# Nanobody substitutions against a hemerythrin-like protein

The target is a hemerythrin-like domain-containing protein from a Gammaproteobacteria bacterium.

Target sequence: MAYFKWEADLDVYVEKMNDQHKHLIGLMETLYQVNESGSGKEAVIDAVKNLMDYVVIHFRDEEAHMEAINFHGVEAHKQIHQHLLDDLNKFAKDFVVGDEKKLSGEFMAFLSLWINVHIVAIDTKYSADD

Starting nanobody (VHH), numbered sequentially along the chain: EVQLVESGGGLVQAGGSLRLSCAASGFTGSILMSYWYRQAPGKEREWVAAIDPGDYEAYADSVKGRFTISRDNSKNTVYLQMNSLKPEDTAVYYCNVDILIGRYRSGDYWGQGTQVTVSS

Here is the predicted structure of the unmutated complex.
Amino acid sequence: MAYFKWEADLDVYVEKMNDQHKHLIGLMETLYQVNESGSGKEAVIDAVKNLMDYVVIHFRDEEAHMEAINFHGVEAHKQIHQHLLDDLNKFAKDFVVGDEKKLSGEFMAFLSLWINVHIVAIDTKYSADD
Amino acid sequence: EVQLVESGGGLVQAGGSLRLSCAASGFTGSILMSYWYRQAPGKEREWVAAIDPGDYEAYADSVKGRFTISRDNSKNTVYLQMNSLKPEDTAVYYCNVDILIGRYRSGDYWGQGTQVTVSS
């Protein structure tokens, strides 16, 4: 069973954003599986890098969408996006420079919270305006 | 049934302070995002502040440095500490919370509002 899985309740009613959210969740699941399989620190770092690279693309595109539709909450959303990105970067940096061979349970809890905060609580608000 | 009870509004002199509270009850899930909005007479409702479950705070530029949002999970309560108040802060302040009701589903709930009046 997947630890991170797309479900219909994650629908924000914007096809491009749903597609990107599906890809993002897929990268999180890949990271989880690589981390749990004992594939080694380099494999985990690669999975984290793939996730971080896509988060940057996704946030850029999502913010552009919010601006294009004149979403009233764009400033709040951008600040929350920056905090989520800053935390992801901090977890990734600490892992790369540290001696740990796998990511912590705290990191996995952060990713789960990230889905709920980012998609469920925040992103559904821009679809209500659309 | 979910209830949000706002309190702490009132009349205050410019330069003064108020602390708003919004207590949420009537649910079994978790609060995800908590927000404060405000609406001055004849204006559209505008976002003021937000706080997430990790205690990350976000603020509108007009209140940054003067207002502080916080929360107490044990009481399901969100707060807005308003310092250095200005007449342009006069508005009805609304709390808004997202409460997780399924694995990936939330309900969006609003309070009835509390009046803040800042006199010069």

Every structure described here, and every gain, loss or tie in binding, comes from computation rather than measurement.

## 1. Y56R/S106L

Y56R/S106L leaves predicted affinity about the same, so the starting design remains the current lead. In CDR2, Tyr56 lies against target His83 and hydrogen-bonds to target Asp87; arginine keeps both partners, now through a salt bridge to the aspartate. In CDR3, Leu106 covers target Val120 and Ala121, which serine hardly reached. These gains may be offset elsewhere: binder Asn96 and Asp108 lose their bonds to target Lys125, and binder Asp52 comes close to the like-charged Asp87.

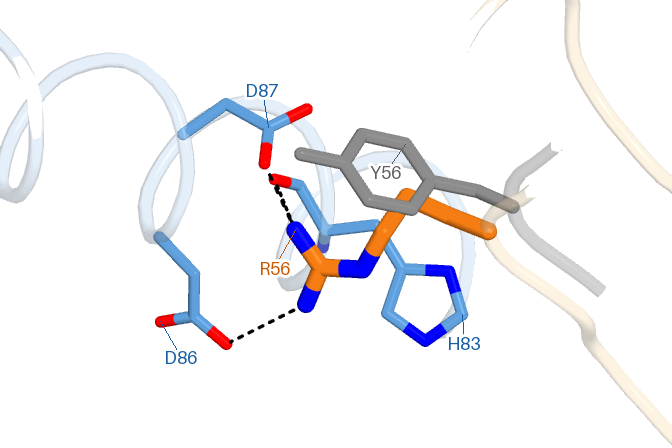
Y56R beside target His83, Asp86 and Asp87, with the old side chain gray, the new one orange and target residues blue. Dashes in these pictures mark polar contacts in a single prediction; some don't hold up in repeat predictions, and the text doesn't count them.

## 2. Y56T/D98N

With Y56T/D98N, computed binding is essentially unchanged, and the lead stays. Thr56 touches target Ile80 and His83 but gives up the bond to Asp87, while neutral Asn98 in CDR3 loses the salt bridge to target Lys125. The nanobody also shifts, letting its Tyr35 and Tyr37 hydrogen-bond to target His77 and the His72 backbone, respectively, which may compensate.

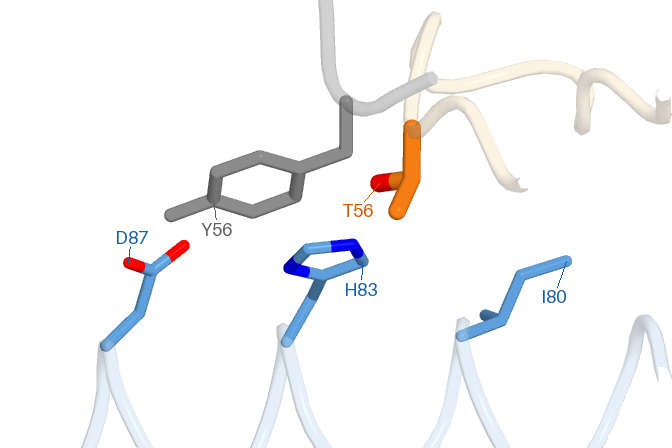
Y56T with target Ile80, His83 and Asp87.

## 3. D52Y/E57D/R103K

The mutant D52Y/E57D/R103K underperforms in silico and is set aside. Tyr52 in CDR2 reaches target Ile80, Val117, His118 and Ile122, far more than aspartate did. Asp57 preserves the backbone hydrogen bond to target His83, and Lys103 in CDR3 gains a salt bridge to target Glu7. Binder Leu32 loses target Val120, but otherwise the contacts do not explain the decline.

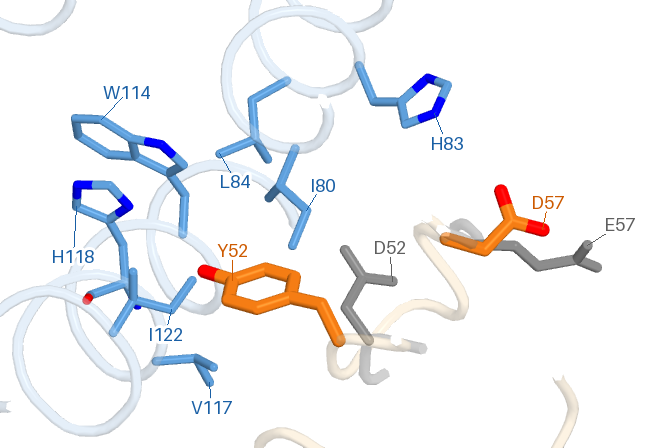
D52Y and E57D near target Ile80, His83, Val117, His118 and Ile122.

## 4. L32Y/D52S/L100F

Predicted affinity is lower for L32Y/D52S/L100F, which is dropped. Leu32 in CDR1 rests on target Val120 and Ala121, whereas Tyr32 finds no stable partner. Ser52 meets target Ile80, and Phe100 in CDR3 only grazes target Val120. As the pose shifts, binder Tyr104 leaves target Leu10 and Val120, and binder Asp108 loses its salt bridge. Poorer coverage of this nonpolar surface is a plausible cause.

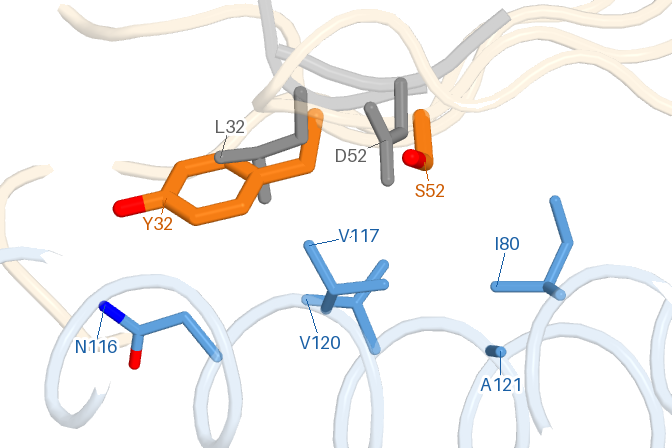
L32Y and D52S with target Ile80, Val117, Val120 and Ala121.

## 5. A58I/R103Q

Computed binding goes down with A58I/R103Q, and the lead is retained. The mutant cannot be placed reliably on the target, so its contacts are unknown. Ala58 in CDR2 sits against target Gln79, where a branched isoleucine may be too bulky. Arg103 only brushes target Glu7 and Asn116, although losing its charge could also matter.

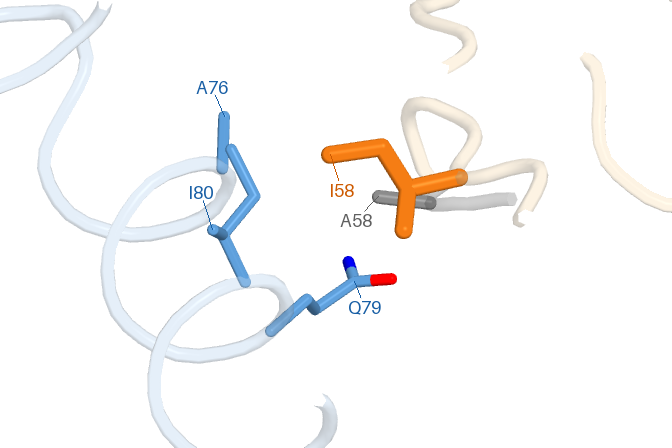
A58I beside target Ala76, Gln79 and Ile80.

## 6. L32N/D52R/D98S

L32N/D52R/D98S lowers predicted affinity sharply and is discarded. No dependable binding arrangement emerges. The substitutions put a polar group where Leu32 met target Val120 and Ala121, introduce a long cation near target Val117, and remove the charge that paired Asp98 with target Lys125. Any of these could contribute.

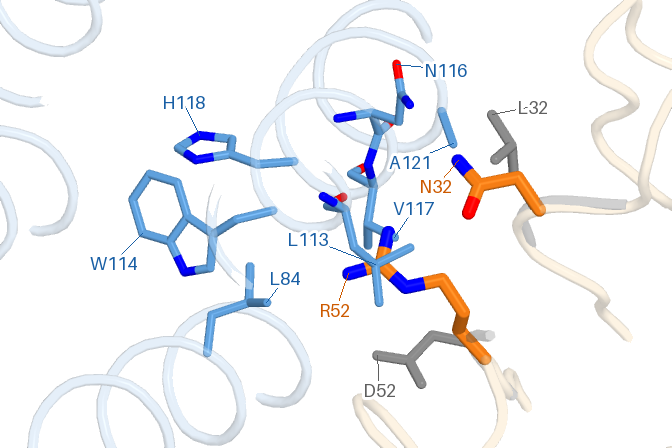
D52R and L32N, laid onto the earlier design's pose, near target Trp114, Val117, His118 and Ala121.

## 7. Y59F/D108E

The modelled interface improves with Y59F/D108E, which becomes the current lead. Residue 59 in CDR2 bonds to target Gln79 through the backbone, so the bond survives removal of the hydroxyl. In CDR3, the longer Glu108 hydrogen-bonds to target His72 in place of the salt bridge to Lys125.

Binder Tyr35 likewise leaves Lys125 for target His72 and His77, and binder Met33 joins it at His77. Binder Asn96 and Tyr104 release target Lys125 and Glu7, respectively. The benefit may come from this reseating toward the histidines, though neither substitution is tested alone.

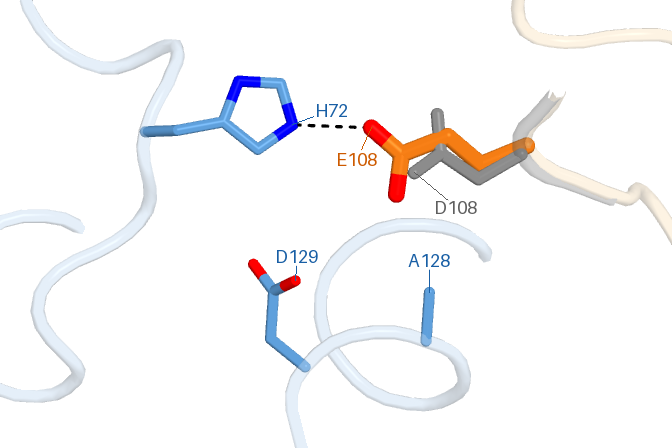
D108E near target His72, Ala128 and Asp129, with the old binder laid onto the new pose.

## 8. Y104S/E108D

Y104S/E108D performs about as well as the current lead in silico and does not replace it. Serine at CDR3 position 104 gives up the ring's contacts with target Asp9 and Leu10 and merely skims Thr124. Asp108 still bonds to target His72. Apparently either acid can serve there in this pose, and Tyr104 is not essential.

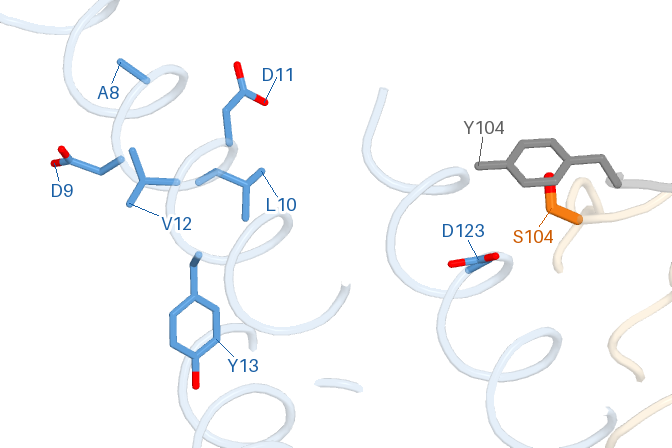
Y104S near target Asp9, Leu10, Tyr13 and Asp123.

## 9. D52W/Y56F

Predicted affinity decreases steeply for D52W/Y56F, so neither substitution is kept. The mutant's placement is too uncertain to yield contacts. In the lead, Asp52 touches target Ile80, while Tyr56 lies among target Ile80, His83, Leu84 and Phe110 and bonds to Asp87. Phenylalanine cannot make that bond, but threonine also lacked it in a mutant that held level. Crowding by Trp52 is therefore a reasonable suspect.

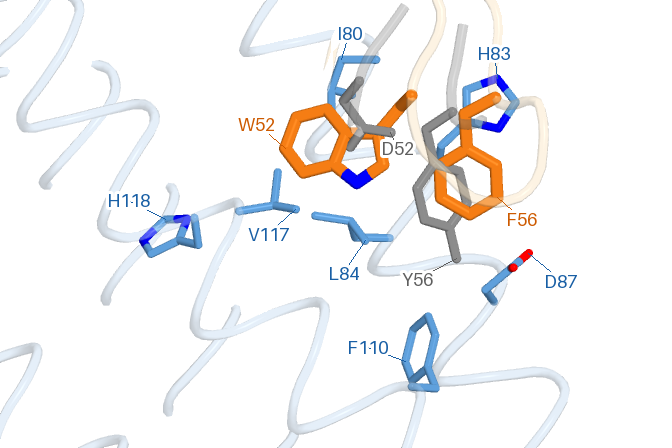
Y56F and D52W among target Ile80, His83, Leu84, Asp87, Phe110 and Val117.

## 10. L32Y/F59V/R103Q

For L32Y/F59V/R103Q, computed binding goes down and the lead stands. This time Tyr32 does reach target Val117, Val120 and Ala121, and Val59 keeps the backbone bond to target Gln79. However, Arg103 in the lead forms salt bridges with target Glu7 and Asp9, and neutral glutamine makes no lasting contact. That loss may outweigh the added packing, and binder Ser106 also loses its bond to target Thr124.

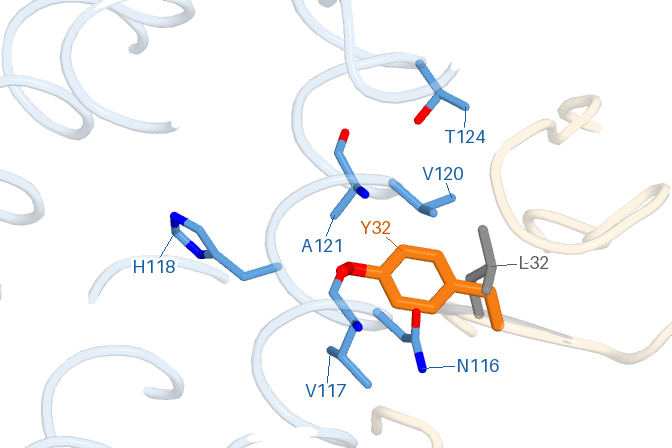
L32Y with target Val117, Val120, Ala121 and Thr124.

## 11. Y35W/A58G

Y35W/A58G underperforms badly in silico and is not carried forward. No trustworthy pose is found. Tyr35 in CDR1 fits against target His72, Gly73 and Ala76 and hydrogen-bonds to His77; tryptophan is larger and lacks the hydroxyl. Glycine removes the methyl group with which Ala58 meets target Ala76 and Gln79. Both substitutions may disturb the fit along this stretch.

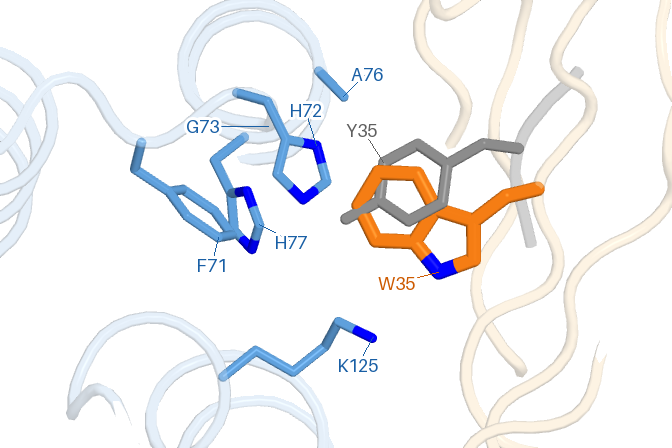
Y35W beside target His72, Gly73, Ala76 and His77.

## 12. Y56I/R103Y

The modelled interface deteriorates with Y56I/R103Y, leaving the lead in place. Ile56 keeps target Ile80, His83 and Leu84 but reaches neither Phe110 nor Asp87. Tyr103 has no stable partner to replace the salt bridges to target Glu7 and Asp9, and neighboring binder Tyr104 loses Asp9 too. Losing the grip on these acidic residues probably contributes.

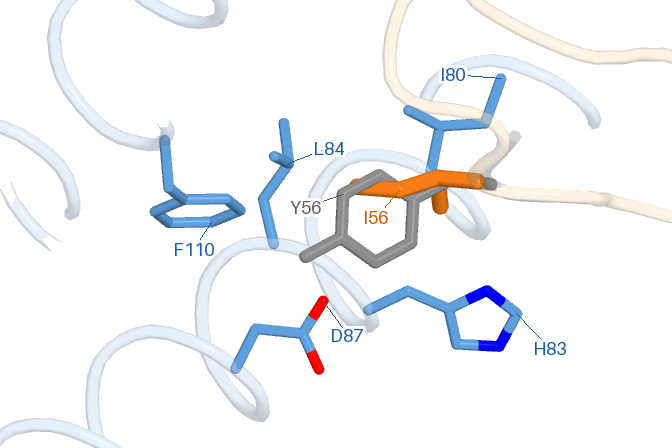
Y56I with target Ile80, His83, Leu84, Asp87 and Phe110.

## 13. D98Q/G107S

Predicted affinity increases with D98Q/G107S, and this mutant takes over as the current lead. In the preceding lead, Asp98 no longer pairs with target Lys125 and only skims Thr124. The longer, uncharged Gln98 settles against target Ala121, perhaps a better match for a small nonpolar residue. Ser107, also in CDR3, adds only a glancing contact with target Thr124, though it might restrain the loop.

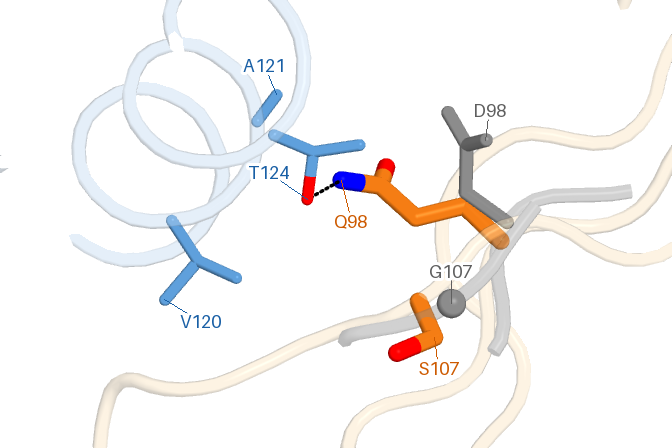
D98Q and G107S near target Val120, Ala121 and Thr124.

## 14. S30G/G54L/Y104H

Computed binding goes up with S30G/G54L/Y104H, making it the current lead. Position 30 in CDR1 has no stable target contact before or after. In CDR2, Leu54 covers target Leu113 and Trp114, a hydrophobic patch that glycine left unused. His104 hydrogen-bonds to target Asp9 and nestles against Leu10 and Val120, whereas tyrosine was only loosely engaged. Binder Arg103 gains a salt bridge to Asp9 as well. Both the nonpolar burial and the polar pairing plausibly help, but their shares cannot be separated.

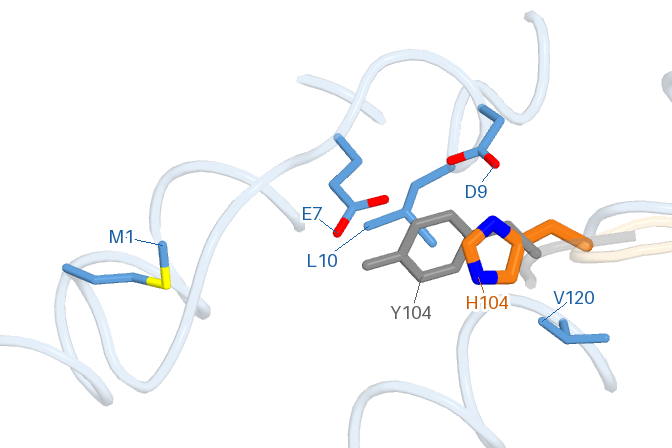
Y104H with target Glu7, Asp9, Leu10 and Val120.

## 15. Y56I/F59L/S106A

Y56I/F59L/S106A has lower predicted affinity and is rejected. Ile56 again retains target Ile80, His83 and Leu84 while losing Asp87, and binder Glu57 loses its backbone bond to His83. Leu59 preserves the bond to target Gln79, and Ala106, like the serine before it, is peripheral. Weaker anchoring of CDR2 is the likeliest explanation.

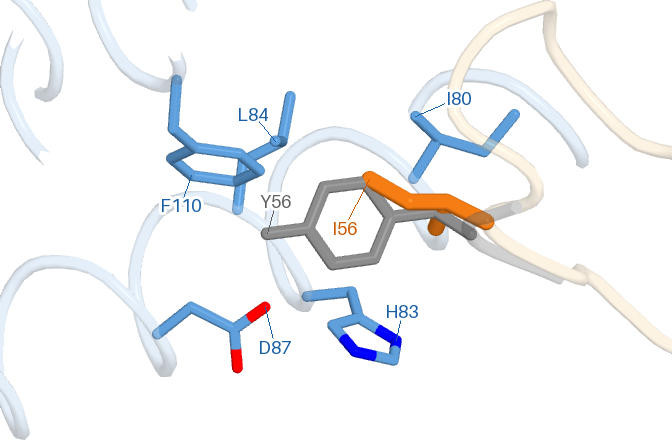
Y56I among target Ile80, His83, Leu84, Asp87 and Phe110.

## 16. L54I/R105K

Computed binding holds steady with L54I/R105K, and the lead is unchanged. Ile54 covers target Leu113 and Trp114 as leucine does. In CDR3, Lys105 keeps arginine's hydrogen bond to target Tyr13 and also rests against that residue. Both sites seem to tolerate substitutions that preserve their chemistry.

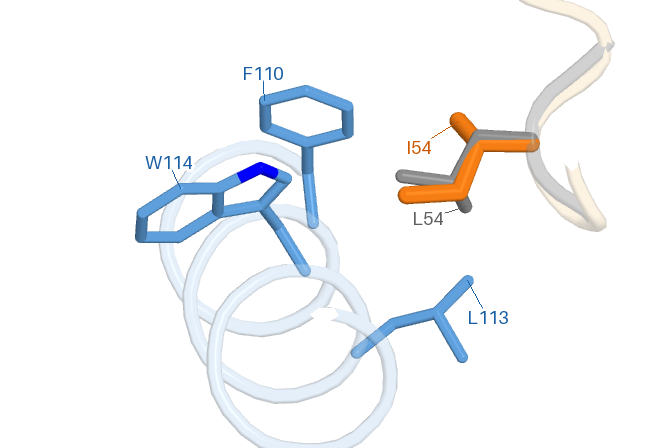
L54I beside target Phe110, Leu113 and Trp114.

## 17. L54G/Q98D/R105Y

Predicted affinity decreases with L54G/Q98D/R105Y, which is not adopted. Gly54 uncovers target Leu113 and Trp114. Asp98 regains a salt bridge to target Lys125 but gives up glutamine's packing and hydrogen bond at the Ala121 backbone. Tyr105 loses target Tyr13, and binder His104 detaches from target Asp9 and Val120. The restored salt bridge apparently cannot offset these losses.

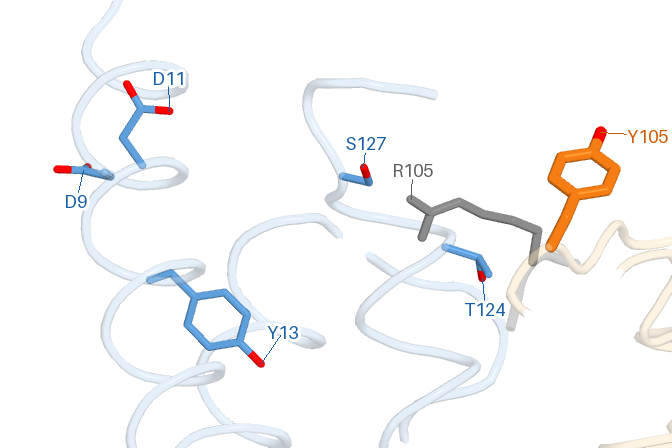
R105Y near target Asp9, Tyr13, Thr124 and Ser127.

## 18. L32I/D52Y

With L32I/D52Y, computed binding goes down sharply, and the lead is kept. Ile32 holds target Val120 but loses Ala121. Tyr52 adds target Val117 to its Ile80 contact, while binder Leu54 slips off target Trp114 and binder Arg105 gains a salt bridge to target Asp123. The larger ring may disturb its neighbors, but these modest changes do not account for so large a drop.

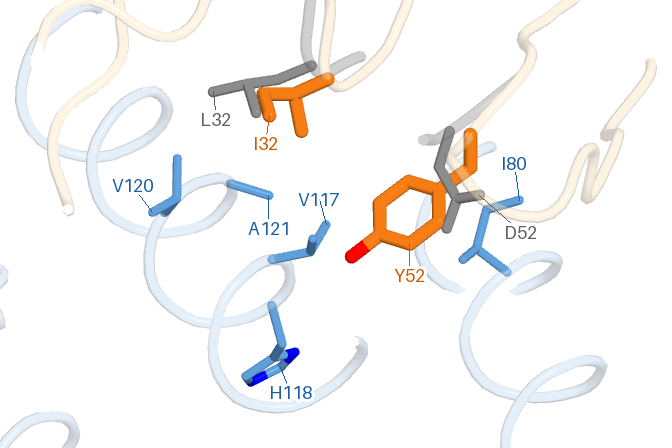
D52Y and L32I with target Ile80, Val117, Val120 and Ala121.

## What this target wants from a binder

The best design is mutant 14, which carries S30G/G54L/Y59F/D98Q/Y104H/G107S/D108E. Its predicted affinity is far higher than that of the starting nanobody, and its interface is modelled with confidence.

Final sequence: EVQLVESGGGLVQAGGSLRLSCAASGFTGGILMSYWYRQAPGKEREWVAAIDPLDYEAFADSVKGRFTISRDNSKNTVYLQMNSLKPEDTAVYYCNVQILIGRHRSSEYWGQGTQVTVSS

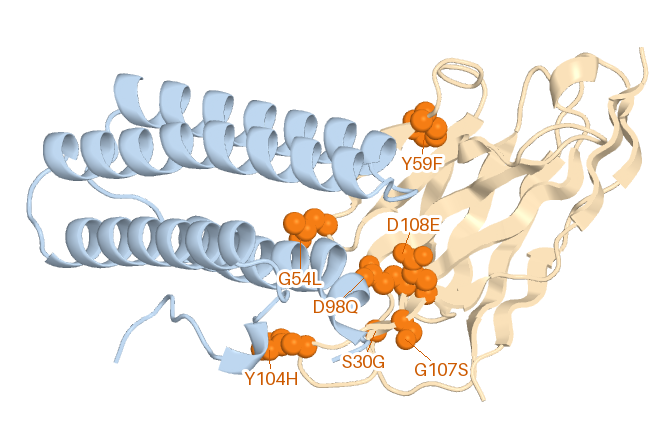
The final complex, with the target pale blue, the binder pale orange and side chains that differ from the start as orange spheres.

The predictions favor well-fitted nonpolar side chains on the target's helices: binder Leu32 against Val120 and Ala121, Met33 against Ile80, Pro53 against Val117, and leucine or isoleucine at 54 against Leu113 and Trp114. Binder Tyr56 combines packing around target His83 with a bond to Asp87, although arginine and threonine appear tolerable in the starting background. Binder residues 57 and 59 bond through the backbone, and framework Trp47 covers target Glu75 and Ala76.

Around this core, the models favor matched polar groups. Binder Tyr35, Tyr37 and an acid at 108 engage target His72 and His77. Binder Arg103 and His104 serve the acidic Glu7 and Asp9 region, arginine or lysine at 105 bonds to target Tyr13, and Gln98 meets target Ala121. Salt bridges to target Lys125 appear dispensable.

The predictions argue against bulk at binder position 52, enlarging Tyr35, isoleucine at 56, and replacing Ala58 or Arg103. Every mutant that alters Asp52 or Leu32 also underperforms in silico, even when it adds contacts. Because substitutions always come in groups, these position-level preferences remain inferences.